# Mutating a nanobody against a DUF3601 domain protein

The target is a DUF3601 domain-containing protein from a Chitinophagaceae bacterium.

Target sequence: MTLQEFSLLPESDKATFVWSGKFQTYRNEEGFTIMLYKVEDFYVEVYYETNTNKRIAFIPIDKARRAELYFEFILN

Starting nanobody, numbered sequentially along the chain: QVQLVESGGGLVQPGGSLRLSCVDSRSILSKYHSNWYRQAPGKERELVAALLTNGMTFYADSVKGRFTISRDNAKNTVYLQMRDLKPEDTAVYYCNLMSTRPGGKNPWGQGTQVTVSS

Predicted starting complex, target first:
């Protein structure tokens, strides 16, 4: 499955696919706790609202974007 | 300057146990997410365990069921209890505190070596 194909999946199918992947690390943005999973040849960020732990979104990212976002923790 | 100091590493046989400690000199531990990362030679650093300020914990798949993160705020210490150690757990282990605010500082310890040798 490609990153683009993932983006077109219904939310329940996105969840099933991501939970079969490998949790790697997390980061914070204001108001969000963001969990990073590796899924096949790309990555998925799972956004949770920090105070409620409500899952808000599944955002697929490529390797270059992963490096940008997580540089301090995995590459620095 | 904030200084995190790890201890408790060493050489251990497969199947053995170690408890890593990380002491925070500024006594601010409870205000940060607490993390253990590890890095083997030639590999990226990887998150091993996290303990968030809300009490949630997360573990790398490779260590689930074997490692436990905890903290004692009165002692300003984060722990990583490692059981059933395997050669693939050999790495330098780093304590890290992650700010909950954008632009905040994320201090790191200097690391402690864990070697699991058969």
């Amino acid at each position: 499955m490609t990153l683009q194909e993932f983006s077109l999946l219904p939310e329940s199918d996105k969840a099933t696919f991501v939970w079969s992947g490998k949790f790697q690390t997390y980061r914070n943005e204001e108001g969000f706790t963001i969990m990073l999973y590796k899924v096949e040849d790309f990555y998925v960020e799972v956004y949770y609202e920090t105070n409620t732990n409500k899952r808000i979104a599944f955002i697929p990212i490529d390797k270059a974007r992963r490096a940008e976002l997580y540089f301090e923790f995995i590459l620095n | 300057q904030v200084q995190l100091v790890e201890s408790g590493g060493g050489l251990v046989q497969p199947g053995g146990s170690l408890r890593l400690s990380c002491v925070d000199s500024r006594s601010i531990l409870s205000k940060y997410h607490s993390n253990w990362y590890r890095q083997a030679p030639g590999k990226e650093r990887e998150l091993v365990a996290a303990l968030l300020t809300n009490g949630m914990t997360f573990y790398a798949d490779s260590v689930k069921g074997r490692f436990t993160i905890s903290r004692d705020n009165a002692k300003n210490t984060v722990y990583l209890q490692m059981r059933d150690l395997k050669p693939e757990d050999t790495a330098v282990y780093y304590c890290n505190l992650m700010s909950t605010r954008p632009g905040g500082k994320n201090p790191w310890g200097q690391g402690t070596q864990v070697t699991v040798s058969s």

All structures and binding changes here are computed, and none was confirmed by measurement.

1. M98A may render the binder far less potent than the starting design. The CDR3 methionine rests against target Y26 and F73, and with alanine no reliable complex is predicted. A methyl group is probably too short to reach these rings.

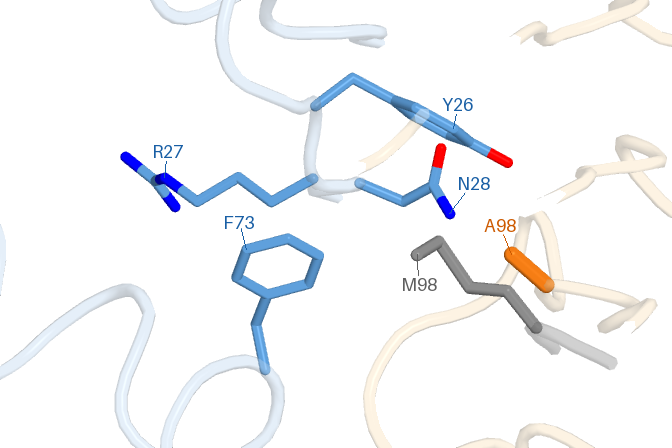
M98A near target Y26, R27, N28 and F73, with the old side chain gray, the new one orange and target residues blue. The close-ups each come from a single predicted structure, whose polar contacts are dashed; a bond that most other predictions lack is treated as absent in the text.

2. The binder is altered by M98Y, and its predicted grip tightens. Tyrosine keeps target Y26 and F73, adds R27 and N28, and hydrogen-bonds to the N28 backbone. That wider reach apparently outweighs the loss of binder N106's contact with target F73 and of hydrogen bonds from binder R45 and S99. This mutant becomes the current lead.

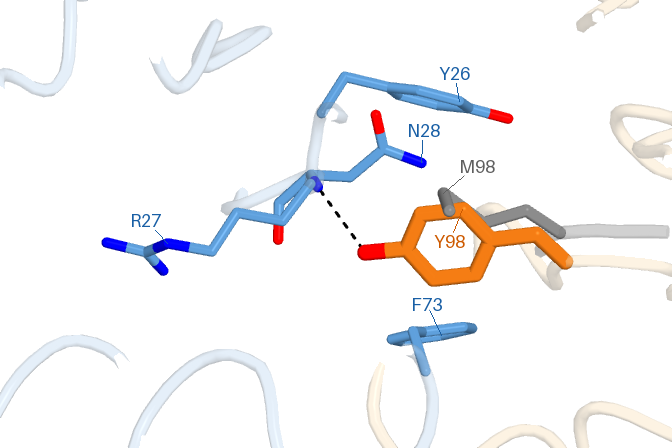
M98Y with target Y26, R27, N28 and F73.

3. Following A50V/T53V/Y98N, predicted affinity increases over the current lead. The pose shifts. In CDR2, V50 adds target F23 to the Y26 contact alanine had, and V53 gains a contact with target T50. N98 covers less than tyrosine but still lies against target Y26 and hydrogen-bonds to N28. Binder H33 and L52 pick up target T33, while framework Y37 lets go of target T25 and F73, and binder E44 loses its salt bridge to target R66. No single mutation can take the credit, and all three are carried forward.

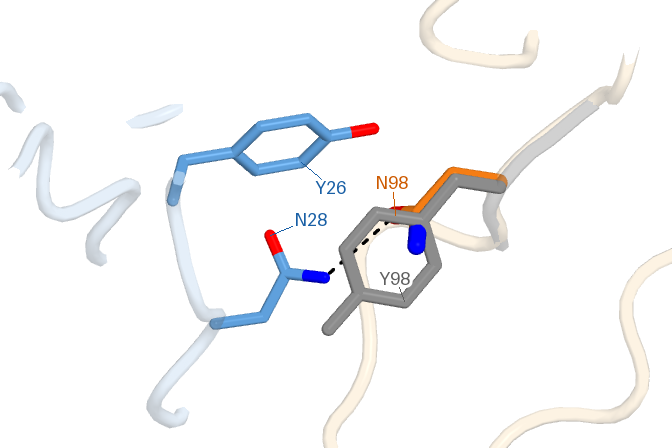
Y98N with target Y26 and N28, the old binder superposed on the new pose.

4. F58W/Y59F/S99H may make the binder much less potent than the current lead. In CDR2, F58 spans target F23, M35 and Y48, whereas tryptophan holds only F23. Binder position 59 loses a marginal touch on that residue, and H99 preserves the backbone hydrogen bond to target N28. Framework L47 also comes off target F23, T25 and Y26. The hydrophobic packing seems disrupted, though this mutant cannot apportion the blame.

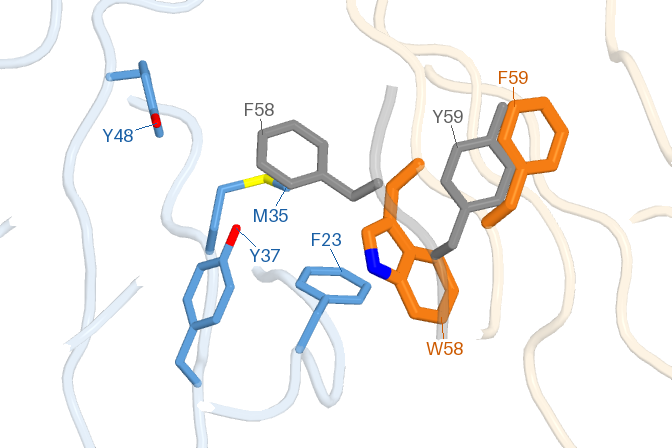
F58W and Y59F with target F23, M35, Y37 and Y48.

5. With V50T/V53T/T100S, the modelled grip loosens greatly, and no dependable pose emerges. In the current lead, V50 sits against target F23 and Y26, while V53 and CDR3 T100 both touch target T50. Each mutation removes a methyl group or swaps one for a hydroxyl, so lost nonpolar contact is a plausible shared cause.

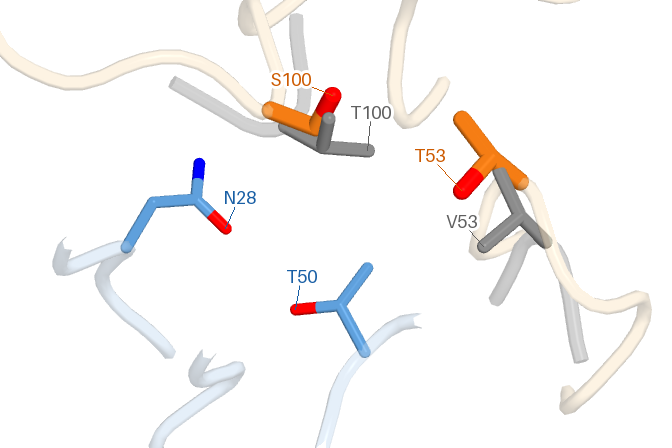
T100S and V53T with target N28 and T50.

6. After M56V, computed affinity falls far below the current lead's. This CDR2 methionine lies along target Y48 and N53, but valine only grazes N53. Hydrophobicity alone seems insufficient, since a short, branched side chain lacks the reach.

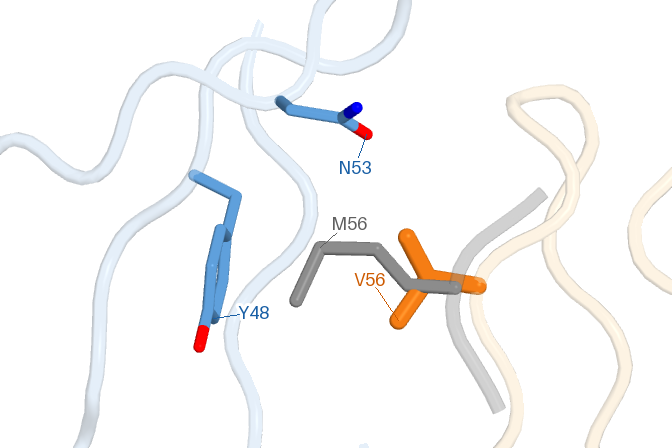
M56V with target Y48 and N53.

7. V50I is predicted to leave the binder far less potent. Isoleucine keeps target F23 and Y26 and adds L75, but the pose shifts. Binder L47 trades target F23, T25 and Y26 for L75, and binder Y37 and R45 settle against target F73. One extra carbon apparently pushes the framework out of a better arrangement.

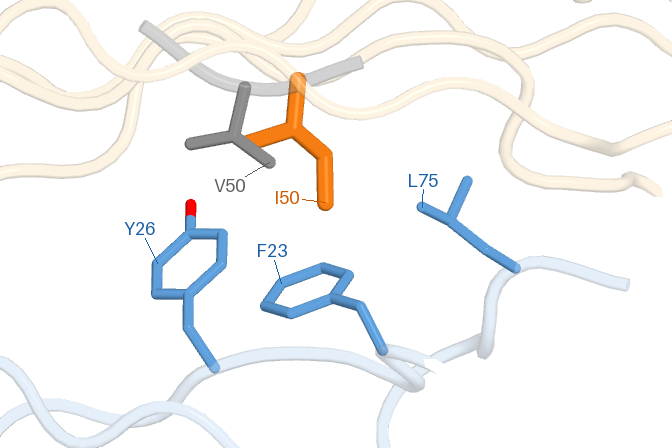
V50I with target F23, Y26 and L75.

8. The binder takes F58L, and its predicted hold weakens sharply. Leucine retains target F23 and M35 but misses Y48. Target M35 also loses binder L52 and gains M56. A flat phenyl ring probably bridges this patch better than a smaller aliphatic group.

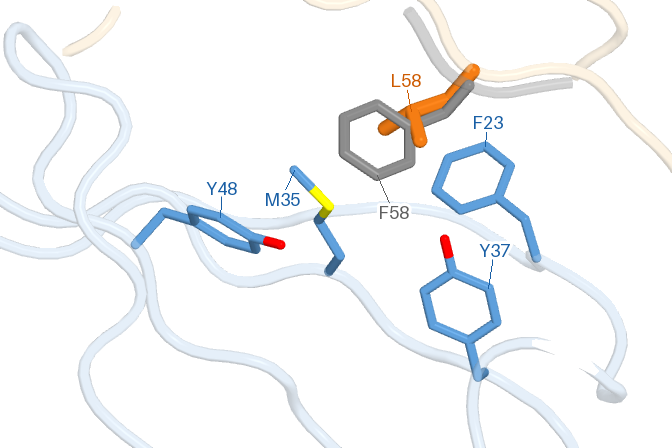
F58L with target F23, M35, Y37 and Y48.

9. Following T100R, predicted affinity decreases relative to the current lead. Arginine keeps the contact with target T50 and adds a hydrogen bond to N51, while binder N98 gains one to target Y26. The contacts do not explain the decline, though ordering a long, flexible side chain may carry a cost.

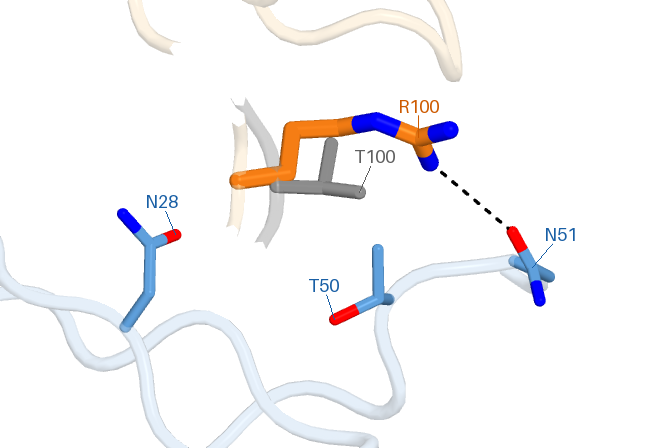
T100R with target N28, T50 and N51.

10. V50L may render the binder much less potent. Leucine keeps target Y26 but exchanges F23 for M35, which binder L52 then loses. Binder N98 switches its hydrogen bond from target N28 to Y26. Like isoleucine, leucine seems too large to fit without disturbing its neighbors.

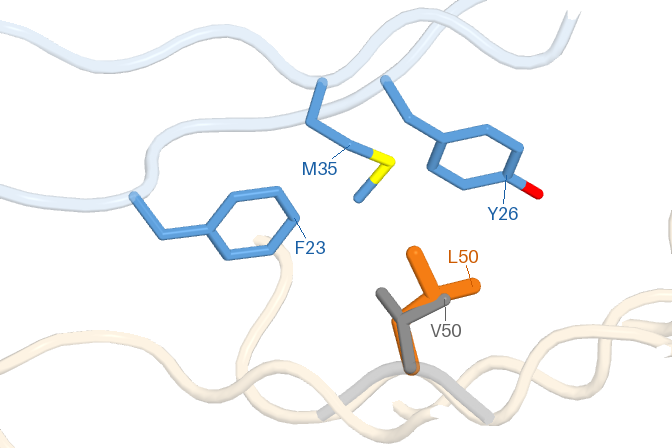
V50L with target F23, Y26 and M35.

11. N35G alters CDR1, and the computed grip slackens severely. Asparagine both lies against target Y26 and hydrogen-bonds to it. Glycine has no side chain to do either, and the model finds no convincing complex, suggesting that N35 helps anchor this tyrosine.

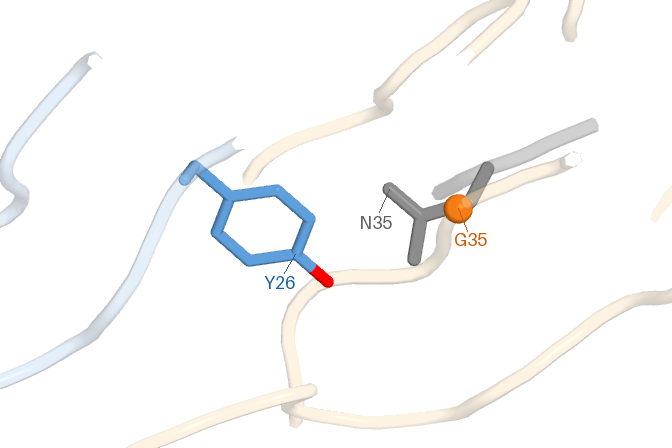
N35G with target Y26.

12. With N98G, predicted affinity drops below the current lead's. The hydrogen bond to target N28 goes, and contact with Y26 dwindles to almost nothing. As with alanine in the starting design, position 98 appears to need enough side chain to engage the target.

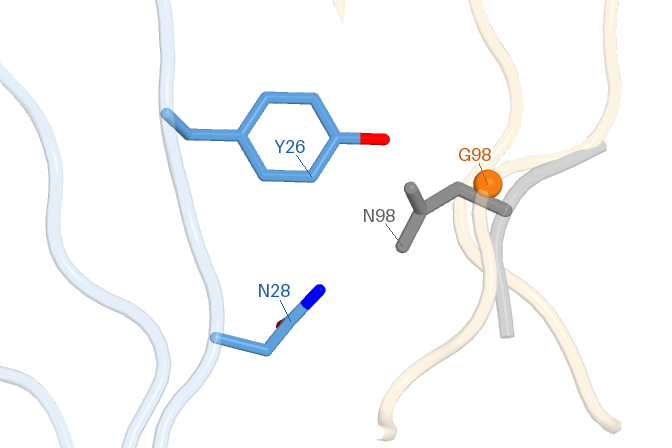
N98G with target Y26 and N28.

13. N54D is expected to make the binder far less potent. The CDR2 asparagine touches target T52 and N53 and hydrogen-bonds to the T52 backbone, while aspartate keeps only N53. Binder L52 also loses target M35, and V53 loses target T50. Negative charge may suit this loop poorly, being costly to desolvate and close to target E49.

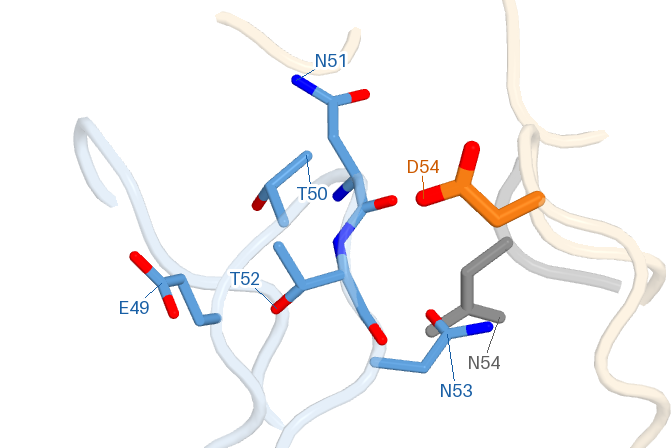
N54D with target E49, T50, N51, T52 and N53.

14. The binder receives V50R, and its modelled grip loosens drastically, with no trustworthy pose. Valine's place against target F23 and Y26 already seems too tight for leucine or isoleucine. Arginine is longer still and would probably bury a charge there.

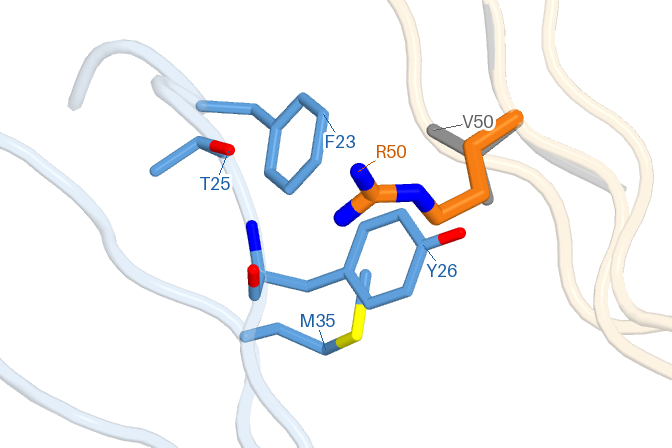
V50R superposed on the earlier design's pose, with target F23, T25, Y26 and M35.

15. After F58W alone, predicted affinity decreases steeply. No reliable complex replaces the one in which phenylalanine spans target F23, M35 and Y48, so this mutation could by itself account for mutant 4. With leucine also faring badly, the site appears to select for size and shape.

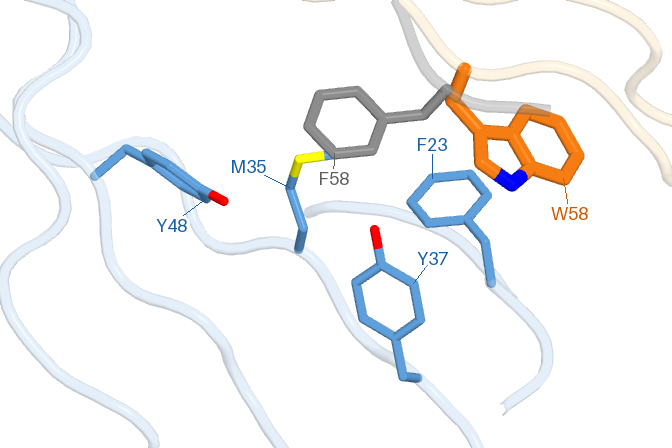
F58W with target F23, M35, Y37 and Y48.

16. L52K may leave the binder far less potent. The CDR2 leucine nestles against target T33 and M35, and with lysine the binder cannot be placed with confidence. These uncharged residues likely offer little compensation for burying an ammonium group.

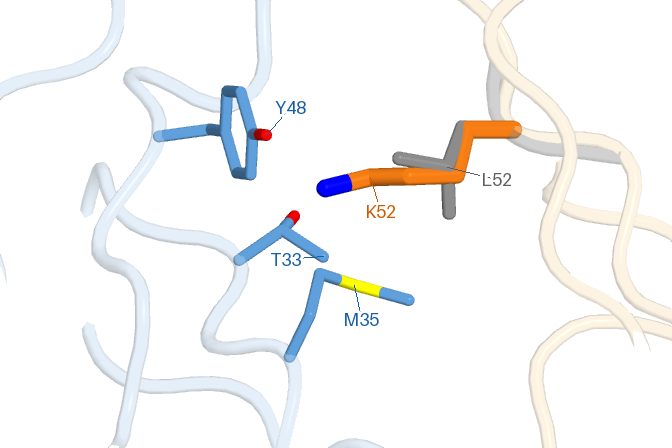
L52K superposed on the earlier design's pose, with target T33, M35 and Y48.

17. The binder is changed by N54M, and its predicted grip tightens. Methionine gives up target T52, lies against N51 and makes a backbone hydrogen bond to N53. Binder V53 loses target T50, as it did with aspartate, so that contact seems dispensable. A flexible, neutral side chain may fit this loop better than either short polar one. This mutant becomes the current lead.

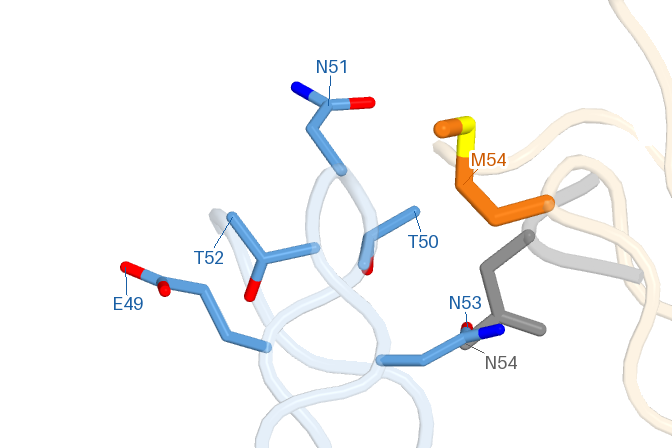
N54M with target E49, T50, N51, T52 and N53.

The best design carries A50V/T53V/N54M/M98N. It is predicted to bind far better than the starting nanobody, with a confidently modelled interface.

Final sequence: QVQLVESGGGLVQPGGSLRLSCVDSRSILSKYHSNWYRQAPGKERELVAVLLVMGMTFYADSVKGRFTISRDNAKNTVYLQMRDLKPEDTAVYYCNLNSTRPGGKNPWGQGTQVTVSS

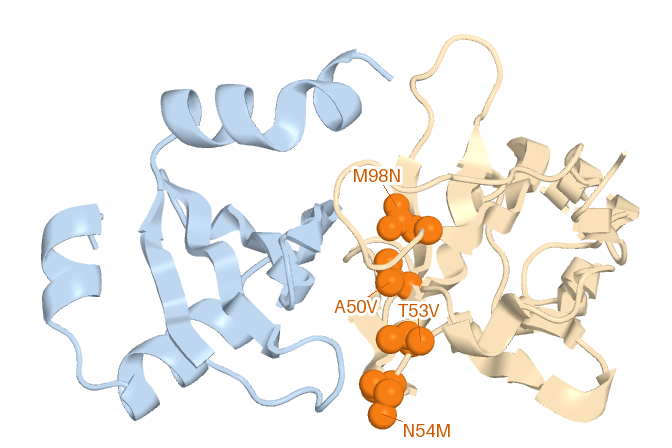
The final complex, with the target pale blue, the binder pale orange and side chains that differ from the start as orange spheres.

The predictions favor a binder that surrounds target Y26 and covers the neighboring F23, M35 and Y48 with closely fitted hydrophobic side chains. On the binder, that means valine at 50 beside framework L47, leucine at 52, a long methionine at 56 and phenylalanine at 58. Polar residues supply the hydrogen bonds: binder N35 to target Y26, H33 to target N28 and T33, and N98 and the S99 backbone to target N28. Against the target loop from T50 to N53, the models prefer methionine at binder position 54 and threonine over arginine at 100.

They disfavor anything tried that is larger than valine at binder position 50, leucine or tryptophan at 58, and trimming 35 to glycine, 56 to valine or 98 to alanine or glycine. Every charge introduced, at 50, 52, 54 or 100, also lowers predicted affinity.